# A nanobody against a Planctomycetota universal stress protein

The surface covered by this nanobody consisted of two helical stretches and the loops around them, on a universal stress protein from Planctomycetota. It was a mixed surface, with leucines and a tyrosine set among lysines and acidic residues. All structures and binding outcomes described here were predicted by computation, and none came from an experiment.

Target sequence: MIKFKNILCPIDHSECSYLALKYAVSLALKDEAKLYIMHVIDTRAYDTEIYKFSPYNLDEATMSKIHADLLKSLPEGTTDLLEVETIVEKGIPFNEIVNKGEKLEMDIIVIGTHGRSGLAHVMMGSVAEKVVRKAPCPVLTVRIRPSANVV

Starting nanobody: EVQLLESGGGEVQPGGSLRLSCAASGFNIDLSNMSWYRQAPGKQREWVSTITFLDGTEYAESVKGRFTISRDNAKNTLYLQMSSLRAEDTAVYYCAKISLSRGSSLNSESSVQYWGQGTLVTVKP

Predicted complex (target, then binder):
């Protein structure tokens, strides 16, 4: 039986990435795995609606807040049951995700199929597609049902 | 269309309890970070409590131990259970949907994407 030791979950704060994190937490609890929650600040396609600061001039306080907000999403007491580490990188999202998957020897990457601007019914978002193609380990893709009545 | 509709406000004696509800539509509360804010007469609106999409909770120091934030995902409804109420808790209470961005805090008004209309809580002196 396959047992995961290290699980990586990239987050861009979309609903799809949050659903992916719910799956990653469940898998980590089940296998007693270490969970890595990762955010990549995209240096090529800086979105001013999402980032208040230039990705090239992030100070330590801003980086600490980004890490803290990733960790604060977890229920109190989660770290009594689950080892969690937060990762914040600057760069090209798929590249940083794949590189981190290799460097930290991840057993699985759990990723949402669409990000903050994805079209729910058209196709898999470009970040998820490239991670699936290039990842050094299995990738579990998570999607919100395309026919959901959320309008 | 996103809507947040608060209810459950009213008058209460000191030491009493109330439960506020916020019915959400147009989005999945289960996949959202949600907060309560309040505004006392003549004061700035202040953060009260947040529940994350993973049920992490945080409270303002002034309400910690007395207020409990929760949600019912099947009803798409956010709650605030208030107990041991004091005169300084008198305010209009607002439900809020949070949208995080880089540099934003879960507890900052700048992170609020949608506001409810508010429900008045009055604690008699």
């Amino acid at each position: 039986m396959i047992k995961f030791k290290n699980i990586l979950c990239p987050i861009d704060h979309s609903e799809c990435s949050y659903l992916a994190l719910k799956y990653a937490v469940s898998l980590a609890l089940k296998d007693e795995a270490k969970l890595y929650i990762m955010h990549v600040i995209d240096t090529r396609a800086y979105d001013t609606e999402i980032y208040k600061f230039s990705p090239y001039n992030l100070d330590e306080a801003t980086m600490s807040k980004i890490h803290a907000d990733l960790l604060k999403s977890l229920p109190e007491g989660t770290t009594d049951l689950l080892e969690v580490e937060t990762i914040v990188e600057k760069g090209i999202p798929f590249n940083e995700i794949v590189n981190k998957g290799e460097k930290l020897e991840m057993d699985i990457i759990v990723i949402g199929t669409h990000g903050r601007s994805g079209l729910a019914h058209v196709m898999m978002g470009s970040v998820a597609e490239k991670v699936v193609r290039k990842a050094p380990c299995p990738v579990l893709t998570v999607r919100i049902r395309p026919s959901a009545n959320v309008v | 269309e996103v809507q947040l509709l608060e209810s459950g406000g009213g008058e209460v004696q000191p030491g009493g309890s109330l439960r506020l509800s916020c019915a959400a539509s147009g989005f999945n509360i289960d996949l959202s970070n949600m907060s309560w804010y309040r505004q006392a007469p003549g004061k700035q609106r202040e953060w009260v409590s947040t529940i994350t999409f993973l049920d992490g909770t945080e409270y303002a120091e002034s309400v910690k131990g007395r207020f409990t934030i929760s949600r019912d995902n099947a009803k798409n409804t956010l709650y605030l259970q208030m107990s041991s109420l004091r005169a300084e808790d008198t305010a209009v209470y607002y439900c809020a949907k949070i949208s995080l961005s880089r540099g934003s805090s879960l507890n900052s008004e700048s992170s609020v994407q949608y506001w409810g209309q508010g429900t008045l809580v009055t604690v008699k002196p």

Residues are numbered sequentially along each chain, not by an antibody scheme. Each round altered the incumbent, meaning the best design up to that point.

In the starting model, CDR1 and CDR2 gathered around target K22. Binder D30 formed a salt bridge with that lysine, and the backbones of binder D30 and F53 hydrogen bonded to it. Binder L31, F53 and L54 supplied the nonpolar contacts around it, while framework R71 placed a like charge nearby. Binder N33 hydrogen bonded to target Y18, binder T52 did so to the backbone of target S73, and binder E58 paired with target K72. From CDR3, L100 rested on target H13 and R102 reached target Y46.

## CDR1 and CDR2 beside target Y18

Round 1 introduced N33Y in CDR1, and the variant was predicted to bind more weakly than the starting design. The asparagine had hydrogen bonded to target Y18, whereas the tyrosine found no steady partner and the nanobody took up a different pose. Tyrosine can also form hydrogen bonds, but its hydroxyl lies at the far end of a large ring, probably too far out to stand in for a short amide. The starting design remained the incumbent.

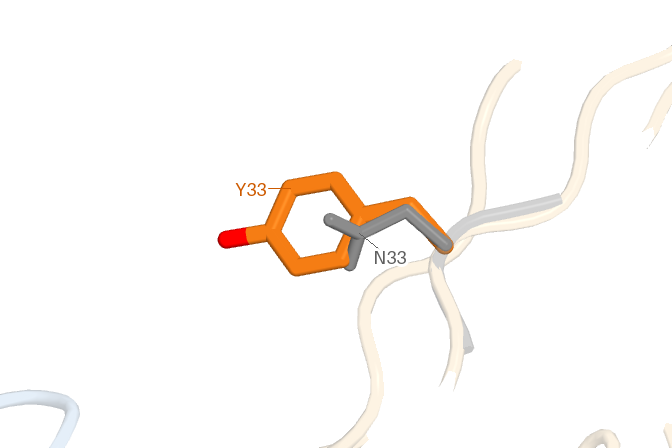
N33Y with the old binder laid onto the new pose, the old side chain in gray and the new one in orange; target residues, blue in the close-ups, are too distant to be drawn here. The close-ups each come from a single predicted structure, whose polar contacts are dashed; the description keeps to bonds found in a majority of the models.

In round 2, F53Y in CDR2 gave a design predicted to bind far more weakly. Binder F53 had nestled against target Y18, L21, K22 and S73 while its backbone hydrogen bonded to K22. With tyrosine there, the nanobody could not be placed on the target with confidence. The two side chains differ only by a hydroxyl, which suggests that the site had no room or no polar partner for an oxygen at the tip of the ring. The change was dropped.

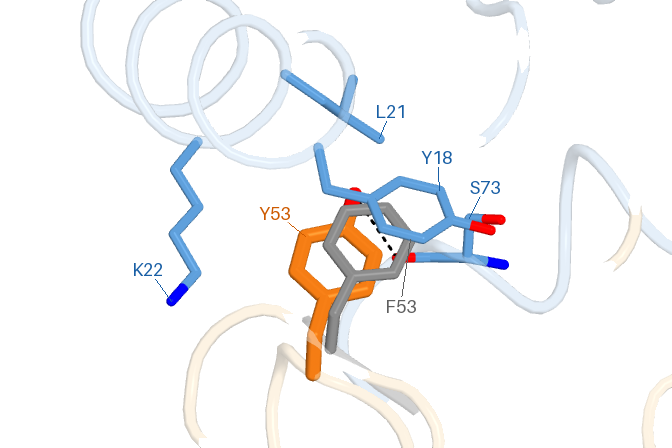
Binder change F53Y with target Y18, L21, K22 and S73.

## CDR3 and the neighboring CDR contacts

With S101I in CDR3, round 3 produced a nanobody predicted to bind more tightly. The serine had only grazed target I50, while the isoleucine packed against target H13 and R116. Both of those residues are polar, but the face of a histidine ring and the carbon stem of an arginine can support a nonpolar side chain, and that added packing plausibly accounted for the gain. S101I was carried forward in the new incumbent.

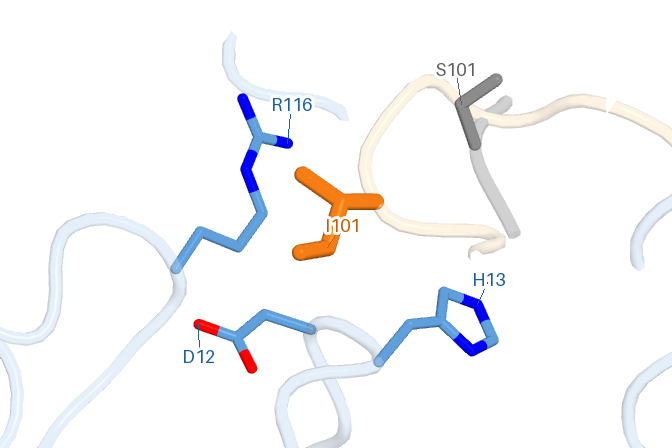
S101I with target D12, H13 and R116, the old binder overlaid on the new pose.

Round 4 combined a CDR2 change with one in CDR3, T52S/L106G, and predicted binding became far weaker. Binder T52 had lain against target S73 and hydrogen bonded to its backbone, and binder L106 had brushed target D69 and K72. No reliable pose emerged for the variant. Serine keeps the hydroxyl of threonine but loses its methyl group, and glycine removes a side chain while freeing the backbone. Either could have loosened the interface, and neither was kept.

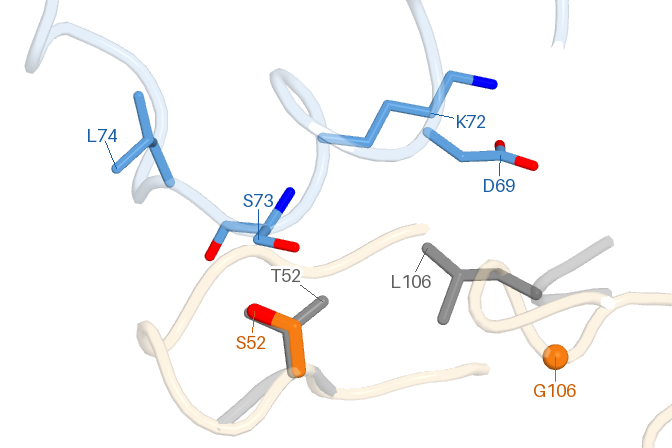
T52S/L106G laid onto the earlier design's pose, with target D69, K72, S73 and L74.

The round 5 variant, L100Q/I101D, was predicted to bind about as tightly as the incumbent. Binder Q100 leaned on target Y18, where the leucine had leaned on H13. Binder D101 exchanged the isoleucine's packing on target H13 and R116 for a salt bridge with R116 and contact with target K52.

The effects spread across the interface. Binder F53 gained contact with target L70, binder R102 met target I66, and binder G56 made a backbone-to-backbone hydrogen bond with target S73. Meanwhile, binder N33 lost its hydrogen bond to target Y18 and binder E58 lost its salt bridge to target K72. The gains and losses appeared to cancel, and the incumbent kept L100 and I101.

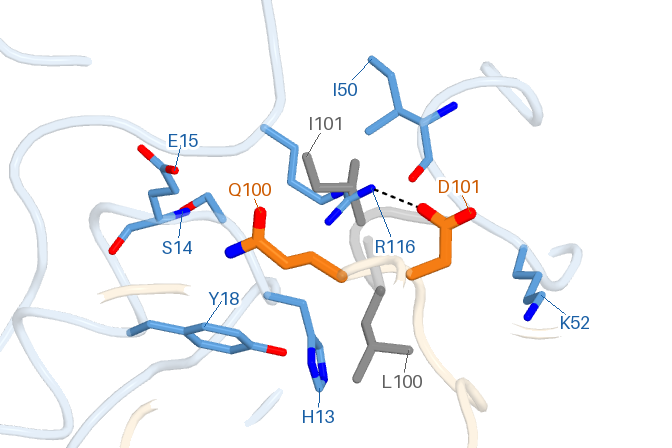
L100Q/I101D among target residues including H13, Y18, K52 and R116.

Round 6 tested L100G alone, which was predicted to bind far more weakly. The leucine had rested on target H13, and without it no dependable pose was found. Glutamine had been tolerated here, at least alongside D101, so the position seemed to need a side chain of some size more than leucine in particular. Glycine may also have made CDR3 too mobile. The leucine stayed.

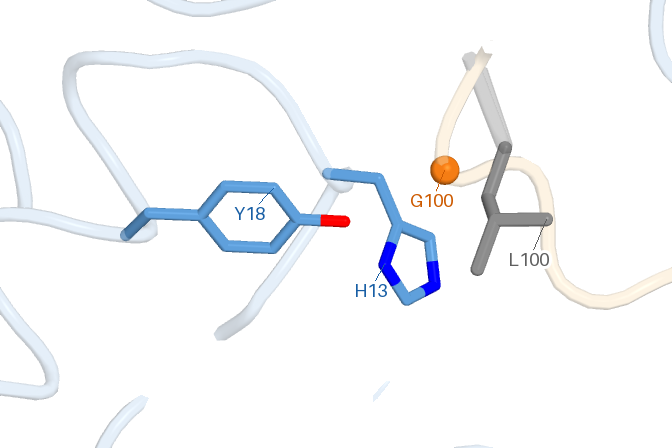
Binder change L100G beside target H13 and Y18.

L31I/L54H, spanning CDR1 and CDR2 in round 7, was also predicted to bind far more weakly and was discarded. Binder L31 had contacted target E15, L19, K22 and I144, and binder L54 had contacted target L21, K22 and L74. The variant's placement was too uncertain to show new contacts. Isoleucine branches closer to the backbone than leucine, and histidine is flatter and more polar, so either might have spoiled the fit around target K22. The round could not separate them.

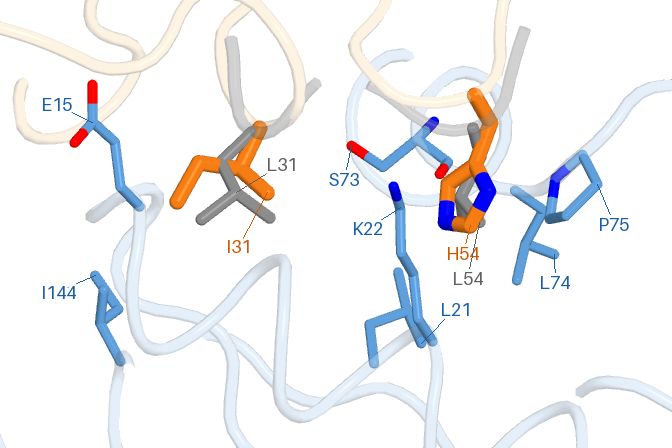
L31I/L54H with target E15, L21, K22, S73, L74, P75 and I144.

## CDR3 near target K52 and K72

Round 8 made the single change L106R, and the nanobody was predicted to bind more weakly. The leucine had only skimmed target D69 and K72. The arginine engaged more closely, lying along target K72 and hydrogen bonding to its backbone, but it also brought a positive charge next to that lysine. Repulsion probably outweighed the new contacts, an example of how more contact need not mean a better interface. The incumbent retained L106.

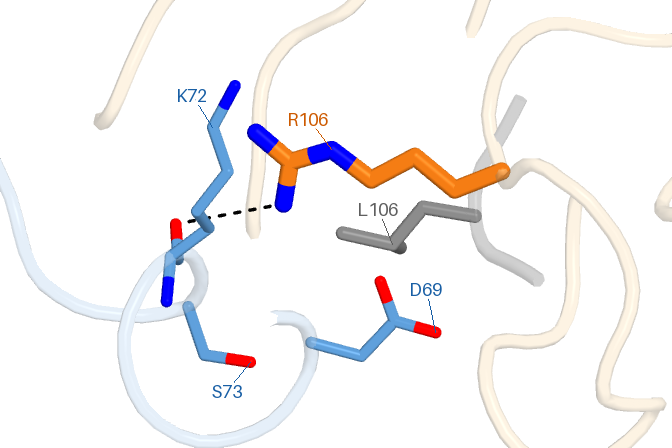
Binder change L106R with target D69, K72 and S73.

R102G/S104L followed in round 9 and was predicted to bind more tightly. In the incumbent, binder R102 had packed against target I50, and the glycine that replaced it made only light contact with the target loop from I50 to F53. Binder S104 had scarcely reached target D69, whereas L104 settled against target K52.

The leucine may have profited from the hydrocarbon part of that lysine. Removing the arginine may also have eased the approach to a positively charged surface, or the glycine may have let the loop bend more favorably. Neither change was tested alone, so the credit belonged to the pair. Both joined S101I in the new incumbent.

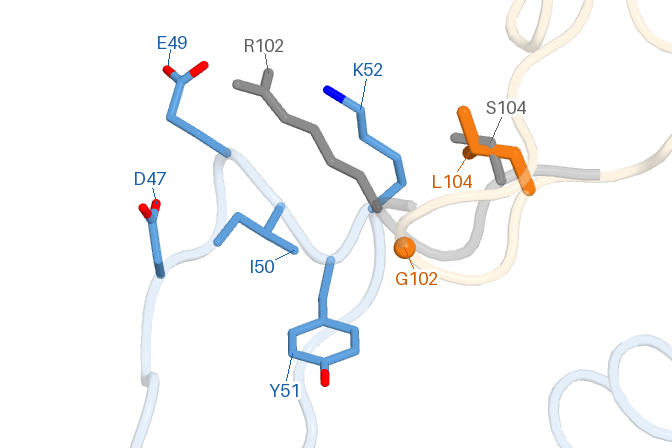
R102G/S104L with target D47, E49, I50, Y51 and K52.

In round 10, predicted binding was far weaker with S105F/L106K. Binder S105 had made marginal contact with target K65 and D69, and binder L106 by now packed against target K72. The variant had no trustworthy pose. A lysine at binder position 106 could have met the same repulsion proposed for arginine, but a bulky phenylalanine in place of a small serine could equally have disturbed the loop. The pair was rejected.

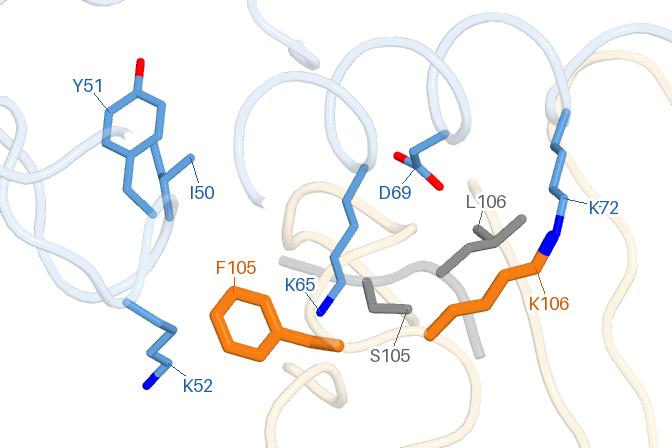
S105F/L106K with target I50, Y51, K52, K65, D69 and K72.

## CDR1 and the flanks of CDR3

Round 11 placed G26S in CDR1 and left predicted binding essentially unchanged. The glycine had faintly touched V151, the last residue of the target chain, and the serine held no consistent contact. This position seemed to lie at the margin of the interface, where a small polar side chain had little to add or disturb. The incumbent kept its glycine.

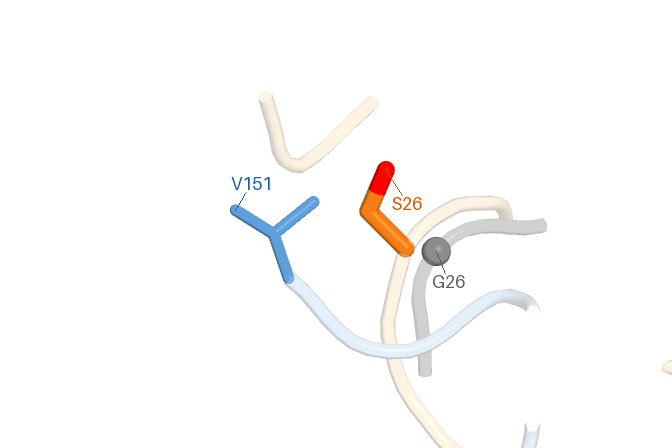
Binder change G26S with target V151.

N33Y returned in round 12, now on the incumbent with the altered CDR3, and was predicted to bind far more weakly. The asparagine had still been hydrogen bonded to target Y18, and this time the tyrosine variant could not be positioned reliably. The changes in CDR3 had evidently not made a large ring acceptable at this position, and N33 stayed.

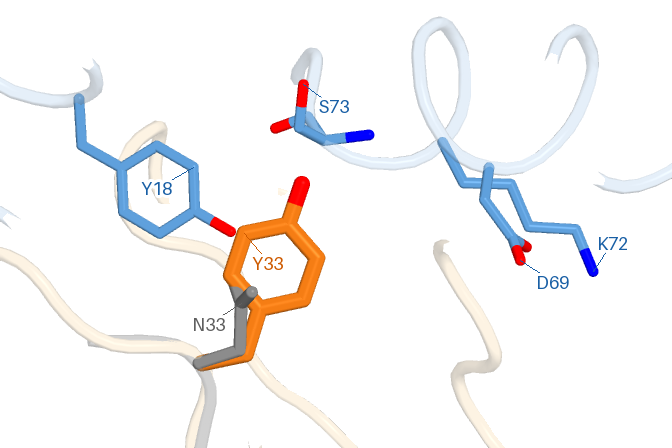
N33Y superimposed on the earlier design's pose, with target Y18, D69, K72 and S73.

Round 13 brought L31F/L106I, a design predicted to bind far more weakly. Binder L31 had fitted against target E15, L19, K22 and I144, and binder L106 against target K72. No convincing pose remained after the changes. Both replacements were hydrophobic, so shape was a likelier problem than polarity, whether from the larger ring at position 31 or the shifted branch at position 106. Which one mattered was unresolved, and both leucines were retained.

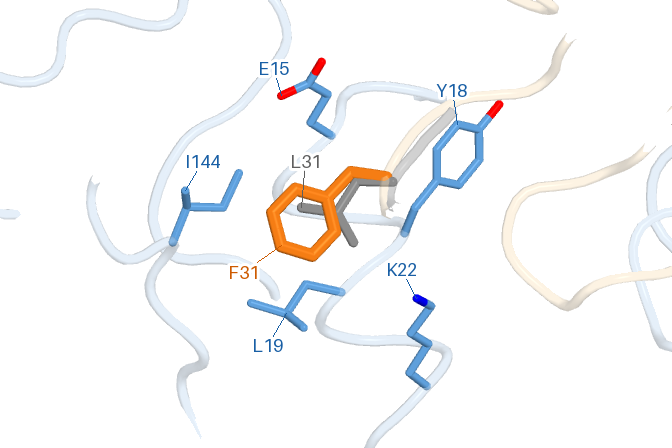
The L31F change with target E15, Y18, L19, K22 and I144.

When round 14 repeated L100G on the current incumbent, the variant was again predicted to bind far more weakly. This time the contacts could be read. The leucine's packing on target H13 gave way to glancing contact with H13 and Y18. Farther off, binder E58 lost its salt bridge to target K72, while binder L54 gained contact with target P75. These shifts in CDR2 suggested that L100 helped set the seating of the whole nanobody. The change was not adopted.

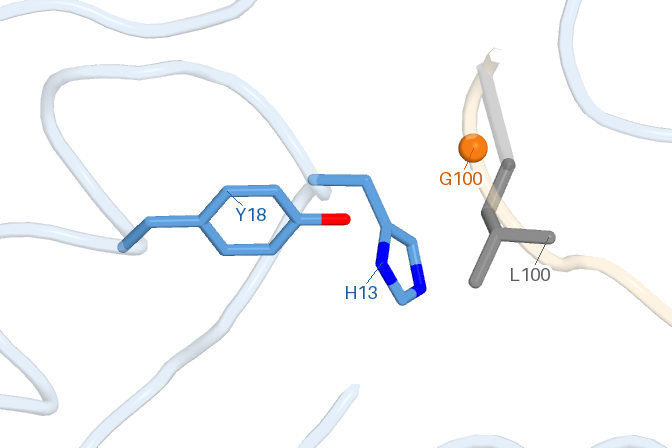
L100G in the binder's CDR3, shown with target H13 and Y18.

## CDR2 at target P75

G56W, the CDR2 change of round 15, was predicted to bind far more weakly. The glycine had sat just within reach of target K72, S73, L74 and P75. Tryptophan packed against target K72 and E76, and further contacts appeared between binder L54 and target P75 and between binder I101 and target I50. However, binder T52 lost both its packing on target S73 and its hydrogen bond to that residue's backbone. The large ring probably wedged this part of CDR2 away from the target, and the change was dropped.

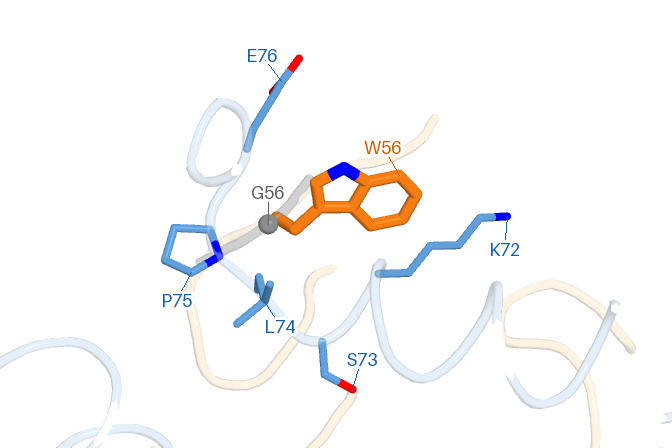
Binder change G56W with target K72, S73, L74, P75 and E76.

Round 16 tried G56A at the same position, and this design was predicted to bind more tightly. Where the glycine had made only loose contact, the alanine packed against target P75, and binder T52 kept its hold on target S73. A methyl group is a good nonpolar match for a proline ring. Taken with the tryptophan result, this pointed to a small gap that alanine could fill without displacing its neighbors. G56A entered the incumbent.

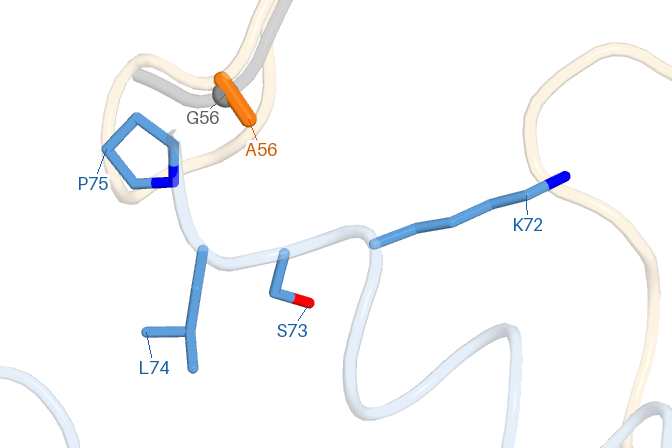
Binder change G56A with target K72, S73, L74 and P75.

## Polar residues of CDR1 and CDR2

For N28Y/D55L in round 17, the prediction was far weaker binding. Binder N28 had only lightly touched target E15 and N149, and binder D55 had done the same with target P75, yet the variant yielded no credible pose. Such sparse contacts did not explain so large a loss. Asparagine and aspartate often stabilize turns, so an effect on the shape of either loop was possible. Neither change was kept.

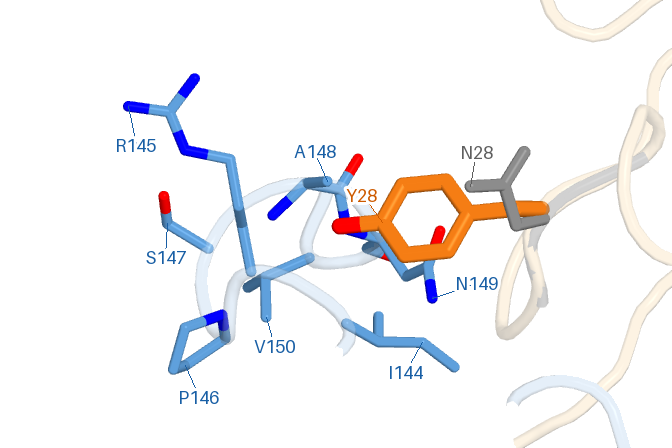
N28Y laid onto the earlier design's pose, with the target stretch from I144 to V150.

Round 18 applied N33Y to the incumbent carrying A56, and it was once more predicted to bind far more weakly. The change removed the asparagine that hydrogen bonded to target Y18 and left the nanobody's placement uncertain. Tyrosine had now fared poorly in three backgrounds, supporting the inference that it did not fit the space that asparagine occupied. The incumbent was unchanged.

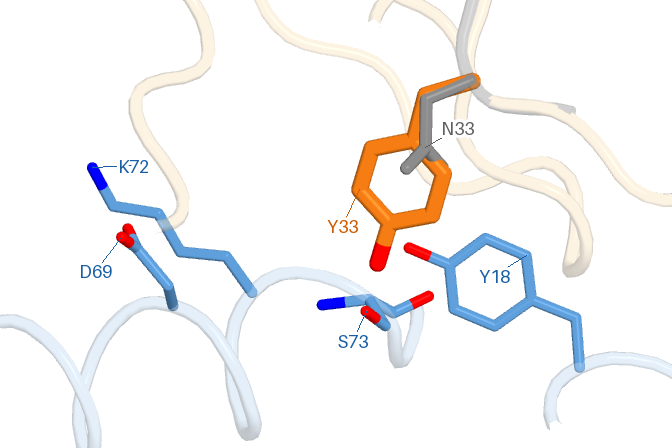
N33Y with target Y18, D69, K72 and S73, the variant overlaid on the earlier design's pose.

## The interface as a whole

The best design was the incumbent from round 16, carrying G56A/S101I/R102G/S104L. It was predicted to bind far more tightly than the starting nanobody, and its interface was modelled with confidence.

Final nanobody: EVQLLESGGGEVQPGGSLRLSCAASGFNIDLSNMSWYRQAPGKQREWVSTITFLDATEYAESVKGRFTISRDNAKNTLYLQMSSLRAEDTAVYYCAKISLIGGLSLNSESSVQYWGQGTLVTVKP

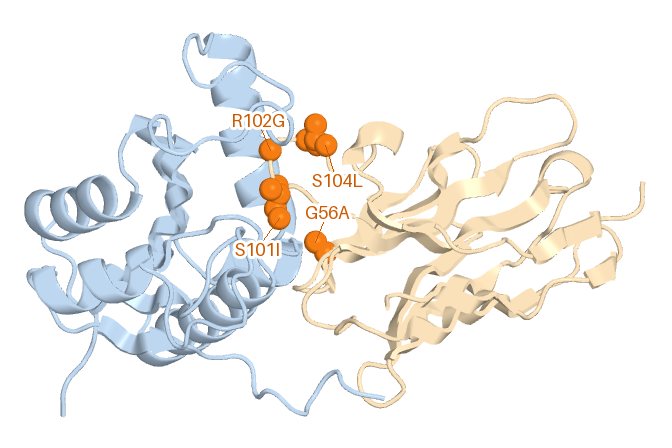
The whole final complex, with the target in pale blue, the binder in pale orange and the side chains that differ from the start as orange spheres.

The predictions favored preserving the CDR1 and CDR2 contacts around target Y18, K22 and S73. Binder L31, F53 and L54 provided the nonpolar packing there, while the short polar side chains of N33 and T52 and the backbones of D30 and F53 provided hydrogen bonds. The evidence was direct for binder N33 and F53, whereas L31, T52 and L54 were changed only in pairs. The starting salt bridges from binder D30 and E58 were absent from the final model, so they appeared less central.

Around that core, the predictions favored modest aliphatic side chains: binder A56 on target P75, L100 on target H13, I101 on target H13 and R116, L104 on target K52, and L106 on target K72. Binder G102, which arrived together with L104, made a backbone-to-backbone hydrogen bond with target K52 in the final model. The polar binder pair Q100 and D101 was a comparable alternative in the one background where it was tried.

The predictions argued against tyrosine at binder position 33 or 53, tryptophan at 56, glycine at 100, and a positive charge at 106 beside target K72. Overall, they favored a binder that kept the close fit of its core and covered the nearby proline, histidine, lysine and arginine side chains with nonpolar groups sized to the available space.